# Side-chain swaps in a minibinder against a PqqD family protein

The starting design was a helical minibinder of 94 residues, modelled against a set of strands and adjoining loops on a PqqD family protein. All structures and outcomes described here were computed, and none was measured experimentally.

Target sequence: MTKLSRSSKIVVSKDVVSCDLGGETAMLDMKEGIYYGLNEMGTIIWEYIQEPITLQEIVDKILVEYEVDEETCFRDLVELVEEMSKNGLVKIS

Starting binder sequence: QRSIEDLYRALEEARKNGDKVKTYKVLGFIAAVKIAQGEMEEKEFKEIINELIDGYENGTPKEKKAAKESLELIEIVRESKKEQELEEELLLNN

Modelled complex:
């Protein structure tokens, strides 16, 4: 199992389409027909990963707007990305 | 993971609030989900498309944009479904 690092690049899967439903994001895996939802913070991260981006770059963008501990931010981001990857919603390189 | 019932509930709320922008977005996503699942019924599909076309032709600028984006989303999902079926057909023939 590949461990995520700050230099890992994340991008949305080509098989996923999404829609902003007023403060949350609805996502559809077109191959599996499974629908997911993201809250406000997840929606912000989802917007960042429409183009390939590293985990460190995502952390840096979050720290510009939020007063959070950097290490806590990274840990929470990794947890979210691992969940999205497990569900086939993102590609990691 | 969410269910289609959540989307129909969201649709009902958007209609009750008179929020046509959200109505068109939710309609598009309902159709997208049901097409991907192979469960979109022709009658409901035509009703959704007709409502989206009406929004595109007669809505405010934001409503037109939402309707147009939903129609485009539906087409993307339909094309993806056609490609999956073609790939399955080709695999079976070889």
């Amino acid at each position: 199992m590949t461990k995520l690092s700050r230099s890992s690049k994340i991008v949305v899967s080509k098989d996923v389409v999404s829609c902003d439903l007023g403060g949350e994001t609805a996502m559809l895996d077109m191959k599996e027909g499974i629908y997911y939802g993201l809250n406000e913070m997840g929606t912000i991260i989802w917007e960042y990963i429409q183009e390939p981006i590293t985990l460190q770059e995502i952390v840096d963008k979050i720290l510009v707007e939020y007063e959070v501990d950097e290490e806590t931010c990274f840990r929470d981001l990794v947890e979210l990305v691992e969940e999205m990857s497990k569900n086939g919603l993102v590609k990691i390189s | 993971q969410r269910s289609i019932e959540d989307l129909y509930r969201a649709l009902e709320e958007a209609r009750k609030n008179g929020d046509k922008v959200k109505t068109y977005k939710v309609l598009g996503f309902i159709a997208a989900v049901k097409i991907a699942q192979g469960e979109m019924e022709e009658k409901e599909f035509k009703e959704i498309i007709n409502e989206l076309i009406d929004g595109y032709e007669n809505g405010t600028p934001k409503e037109k944009k939402a309707a147009k984006e939903s129609l485009e989303l539906i087409e993307i999902v339909r094309e993806s479904k056609k490609e999956q079926e073609l790939e399955e057909e080709l695999l079976l023939n070889n």

The binder's helix 2 lay across the strands. Its F29 rested on target S18, C19, A26, M27, L28 and Y35, while V33 and A36 covered target L28. Binder K25 and Q37 hydrogen-bonded to the backbone of target D20 and G33, respectively.

Near the binder's N-terminus, Q1 touched target I34, and L7 met target Y35. Binder R2 formed a salt bridge with target E24 and a backbone-to-backbone hydrogen bond with Y35. On helix 4, L73 contacted target V17, and I76, V77 and S80 gathered around target M30.

Each step modified the working design, meaning the best so far, and was compared with it. Swap positions refer to the binder.

## Step 1: position 37

Swapping Q to L at position 37 gave a poorer predicted binder. Leucine still lay against target G33 but could not reproduce glutamine's hydrogen bond to its backbone. Losing that bond probably outweighed a new contact between binder Q1 and target Y36. Glutamine was retained.

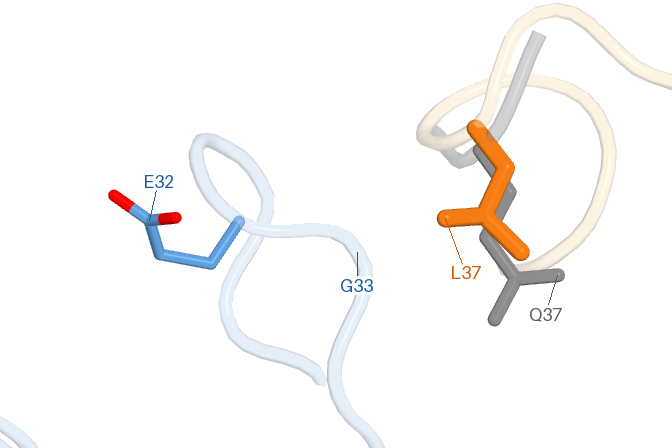
Q to L at position 37 beside target E32 and G33, with the old side chain gray, the new one orange and target residues blue. Each close-up shows one of several predicted models, with close polar atoms joined by dashes; the text follows the consensus of the predictions, so the two can differ.

## Step 2: positions 36 and 76

With A to P at position 36 and I to T at position 76, predicted binding was far weaker. The original residues had touched target L28 and M30, respectively, but the variant could not be placed reliably on the target. Proline may have disrupted helix 2, and threonine offers less hydrophobic surface than isoleucine, though the two effects could not be separated. Both swaps were discarded.

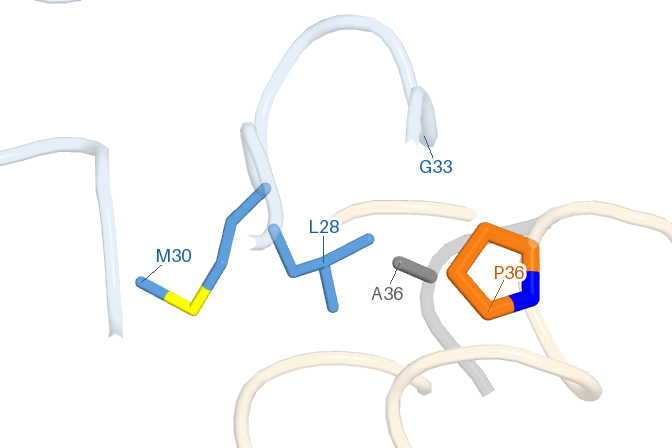
A to P at position 36, with target L28, M30 and G33.

## Step 3: position 2

Changing R to H at position 2 left predicted binding about the same. Histidine lost the salt bridge to target E24, kept the backbone hydrogen bond and contact with Y35, and also reached Y36. The salt bridge therefore seemed dispensable, or the new contact made up for it. Arginine stayed.

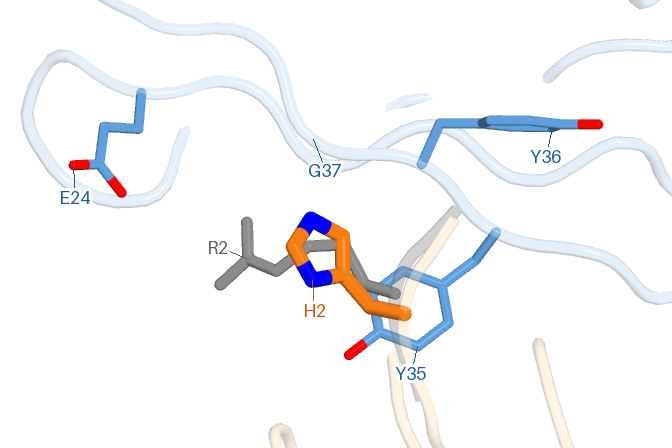
R to H at position 2, with target E24, Y35, Y36 and G37.

## Step 4: position 46

The swap of K to E at position 46 made no appreciable difference to predicted binding. Neither residue at this helix 3 site engaged the target consistently, which likely explains why a charge reversal was tolerated. It was not adopted.

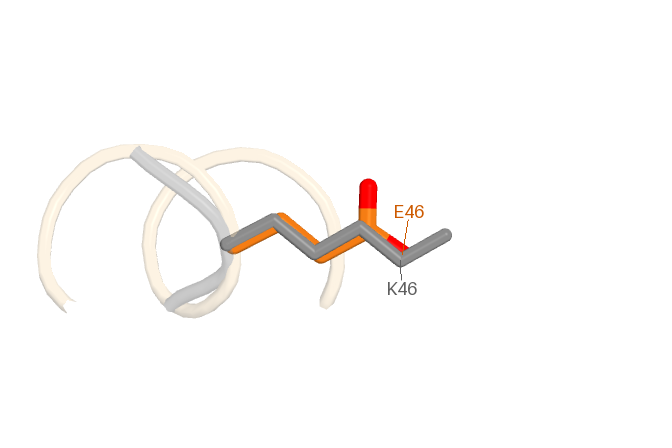
K to E at position 46, with no target residue near enough to be drawn.

## Step 5: position 1

Replacing Q with S at position 1 produced a better predicted binder. The first residue of the chain now touched target Y36 instead of I34. A short side chain may have let the terminus settle more comfortably along that strand, although the contacts alone offered little explanation. This variant became the working design.

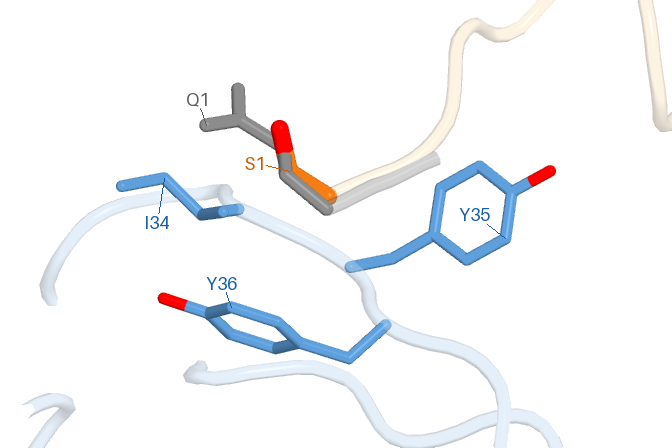
Q to S at position 1, with target I34, Y35 and Y36.

## Step 6: positions 26 and 73

Predicted binding was stronger after V to I at position 26 and L to M at position 73. Residue 26, on helix 2, only grazed target L21 in either form, and methionine met target V17 as leucine had. Elsewhere, binder V77 reached V17 and binder I4 gained a backbone hydrogen bond to target Y35, while S1 left target Y36. The pair may have adjusted how the helices sat, but neither swap could be credited alone. Both were carried forward.

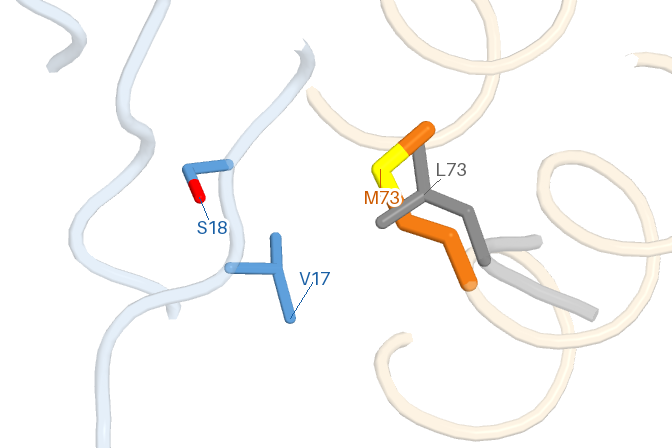
L to M at position 73, with target V17 and S18.

## Step 7: positions 3 and 33

Combining S to T at position 3 with V to A at position 33 yielded a poorer predicted binder. Threonine preserved the backbone hydrogen bond that serine had been making to target Y35. Valine had touched both target L28 and Y35, whereas alanine reached only Y35. Reduced hydrophobic cover of L28 was a plausible cause, though it was not tested separately. Binder R2 regained its salt bridge to target E24, which had lapsed in the working design. Neither swap was kept.

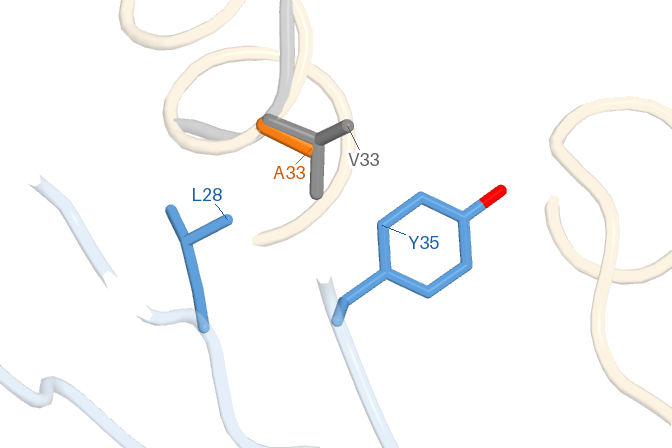
V to A at position 33, with target L28 and Y35.

## Step 8: positions 2 and 36

The variant with R to Y at position 2 and A to L at position 36 was a much poorer predicted binder. Tyrosine kept contact with target Y35, added L21 and G37, and hydrogen-bonded to E24. Leucine spread from target L28 to M30 and G33, and binder F29 picked up target V17 and S18.

However, binder K25 lost both its contact with target C19 and its hydrogen bond to the D20 backbone, and binder Q37 no longer lay against target G33. One or both bulky replacements may have pushed helix 2 out of place. The pair was dropped.

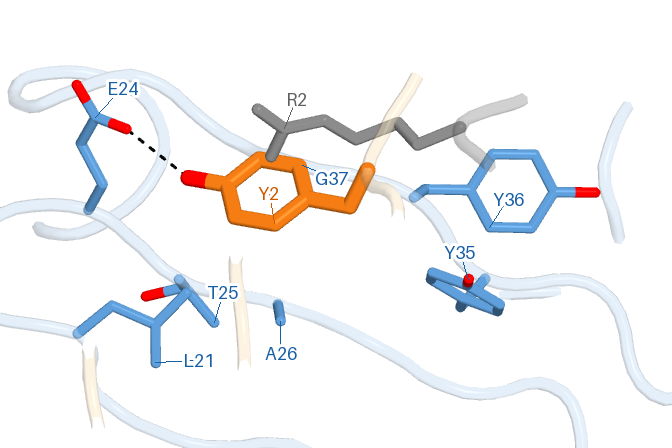
R to Y at position 2, with target L21, E24, T25, A26, Y35, Y36 and G37.

## Step 9: position 54

After D to A at position 54, predicted binding was essentially unchanged. This helix 3 residue had no lasting contact with the target before or after, so its charge apparently mattered little. The working design kept aspartate.

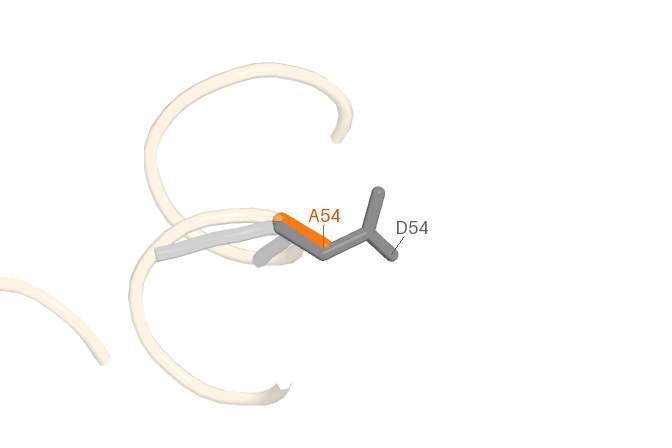
D to A at position 54, with no target residue within drawing range.

## Step 10: positions 10 and 80

Introducing A to K at position 10 and S to F at position 80 made the design a better predicted binder. On helix 1, lysine formed a salt bridge with target E24, which alanine had not engaged. On helix 4, serine had touched only target M30, whereas the broad phenylalanine ring also covered D15 and K31. Charge pairing and fuller burial of these loop residues could each have helped.

The binder's N-terminus also rearranged, with S1 returning to target Y36 and R2 engaging target E24 and G37. Binder S3 and I4 lost their backbone hydrogen bonds to target Y35, and V33 lost contact with it. Both swaps entered the working design.

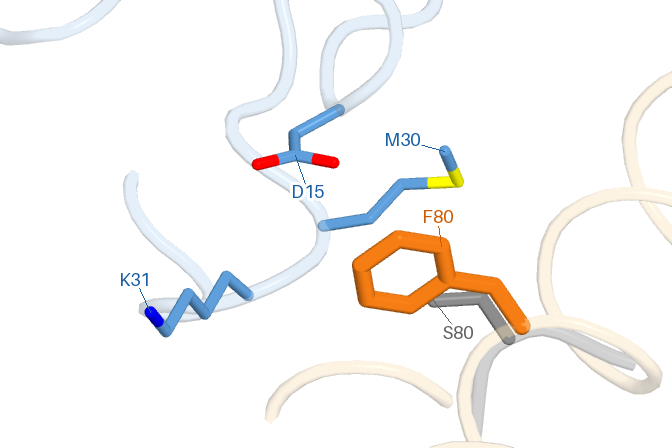
S to F at position 80, with target D15, M30 and K31.

## Step 11: position 2

Exchanging R for K at position 2 had little effect on predicted binding. Lysine kept the backbone bond to target Y35 and the contacts with Y35 and G37, but made no salt bridge to E24. Binder Q84 gained a hydrogen bond to the backbone of target K31. As with histidine, the salt bridge from this position appeared optional, and arginine remained.

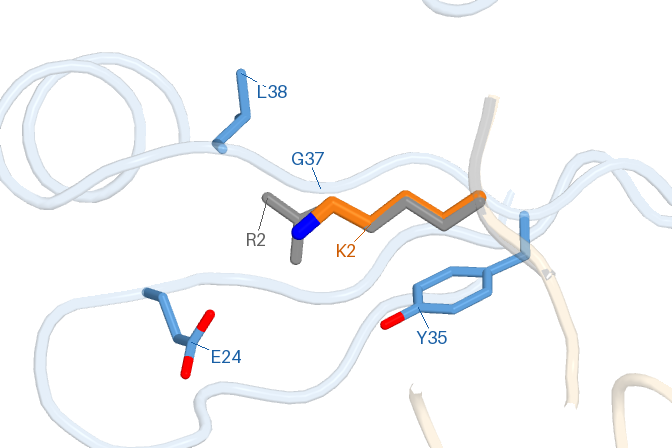
R to K at position 2, with target E24, Y35, G37 and L38.

## Step 12: positions 22 and 80

Together, K to R at position 22 and F to Y at position 80 gave a comparable predicted binder. Lysine had only brushed target L21, while arginine lay against it, hydrogen-bonded to its backbone and formed a salt bridge with E24. Tyrosine kept the ring's contacts and added a hydrogen bond to target D15. Binder Q84 again bonded to the backbone of target K31. These polar gains may only have repaid the cost of displacing water. Neither swap was adopted.

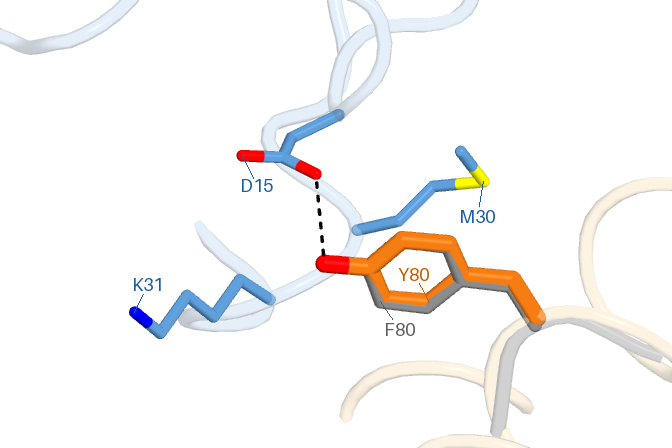
F to Y at position 80, with target D15, M30 and K31.

## Step 13: positions 76 and 80

Swapping I to M at position 76 and F to I at position 80 weakened predicted binding. Residue 76 moved from target M30 to V17, and residue 80 kept M30 but lost D15 and K31. Binder Q84 replaced binder K81 in hydrogen-bonding to the M30 backbone, and F29 gained target C19. Thinner coverage around M30 was a likely explanation, with either swap possibly responsible. Both were set aside.

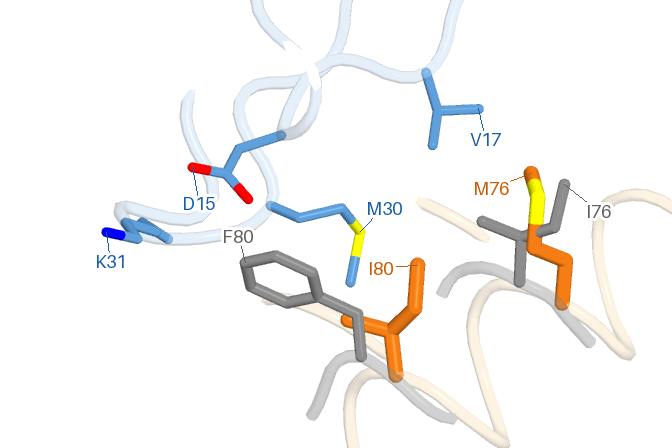
F to I at position 80 and I to M at position 76, with target D15, V17, M30 and K31.

## Step 14: position 37

With Q to R at position 37, predicted binding held about level. Arginine preserved both the contact with target G33 and the hydrogen bond to its backbone. Alongside the leucine result in step 1, this suggested that the position needed a hydrogen-bond donor. The working design retained glutamine.

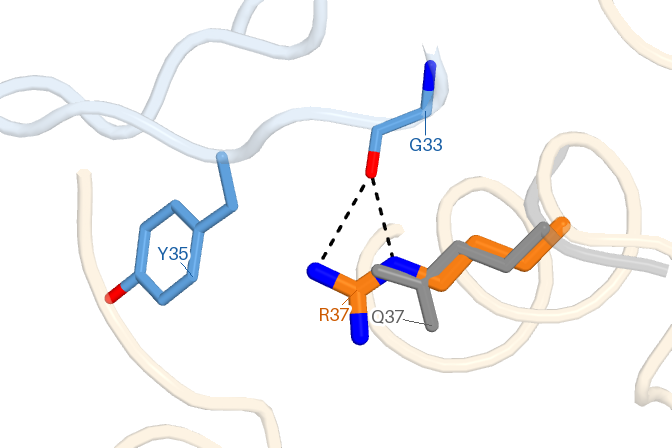
Q to R at position 37, with target G33 and Y35.

## Step 15: positions 2 and 84

Pairing R to K at position 2 with Q to F at position 84 left predicted binding much as it was. Lysine again gave up only the salt bridge to target E24. Phenylalanine rested against target K31, which glutamine had scarcely reached, but binder K81 lost its bond to the backbone of target M30. Since the lysine swap alone had been neutral, the ring seemed to offer no net gain. Neither was carried forward.

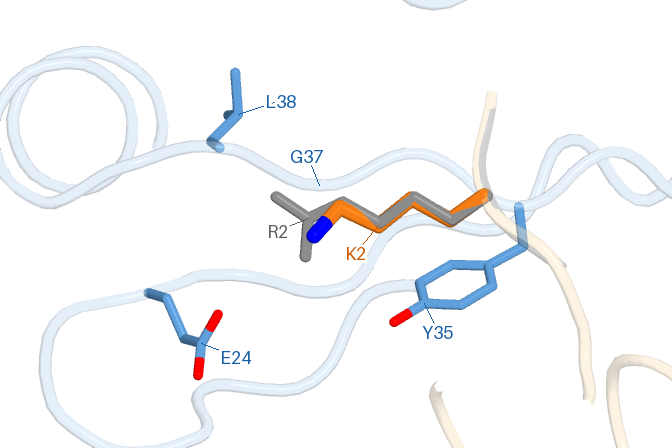
R to K at position 2, with target E24, Y35, G37 and L38.

## Step 16: positions 6 and 84

The combination of D to M at position 6 and Q to H at position 84 gave weaker predicted binding. Aspartate, on helix 1, had hydrogen-bonded to target Y35, which methionine merely skimmed. Histidine lost glutamine's marginal contact with target K31.

Binder S1 lost target Y36, and binder A36 and K81 lost their interactions with target M30. In return, binder S3 and V33 regained target Y35, and F29 met target C19. The missing aspartate bond may have contributed, but so many shifts left the cause uncertain. Both swaps were rejected.

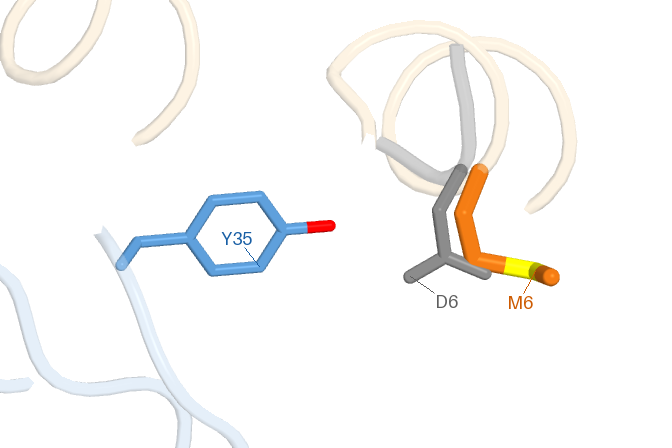
D to M at position 6, with target Y35.

## The final design

The best design overall came from step 10. It was a far better predicted binder than the start, and its interface was modelled with confidence. It carried Q to S at position 1, A to K at position 10, V to I at position 26, L to M at position 73 and S to F at position 80.

Final binder sequence: SRSIEDLYRKLEEARKNGDKVKTYKILGFIAAVKIAQGEMEEKEFKEIINELIDGYENGTPKEKKAAKESLEMIEIVREFKKEQELEEELLLNN

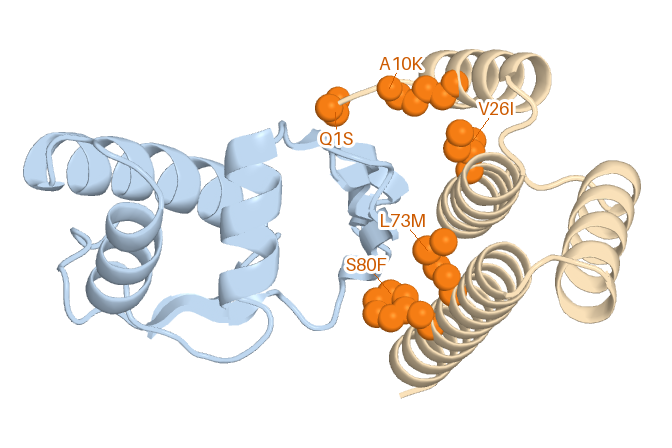
The final complex, with the target pale blue, the binder pale orange and side chains that differ from the start shown as orange spheres.

## What the predictions favored

The predictions favored a hydrophobic center with polar contacts around its edge. Binder F29, V33 and A36 covered target L28 and its surroundings, and L7 and F29 met target Y35, although these roles were not tested by single swaps. On helix 4, the favored arrangement placed M73 against target V17, I76 and V77 against M30, and an aromatic ring at position 80 across D15, M30 and K31.

At the edge, the predictions favored serine at binder position 1 and a donor such as glutamine or arginine at position 37 for the backbone of target G33. The best design also paired binder K25 with the backbone of target D20, D6 with target Y35, and K10 with target E24. Position 2 accepted arginine, lysine or histidine, each keeping the backbone bond to Y35.

The clearest swap to avoid was leucine at position 37. Proline or leucine at 36, tyrosine at 2, alanine at 33, methionine at 6, replacement of I76 and isoleucine at 80 also appeared in poorer predicted binders, but always alongside another swap. Changes on helix 3 and extra peripheral contacts at positions 22 and 84 brought no predicted benefit.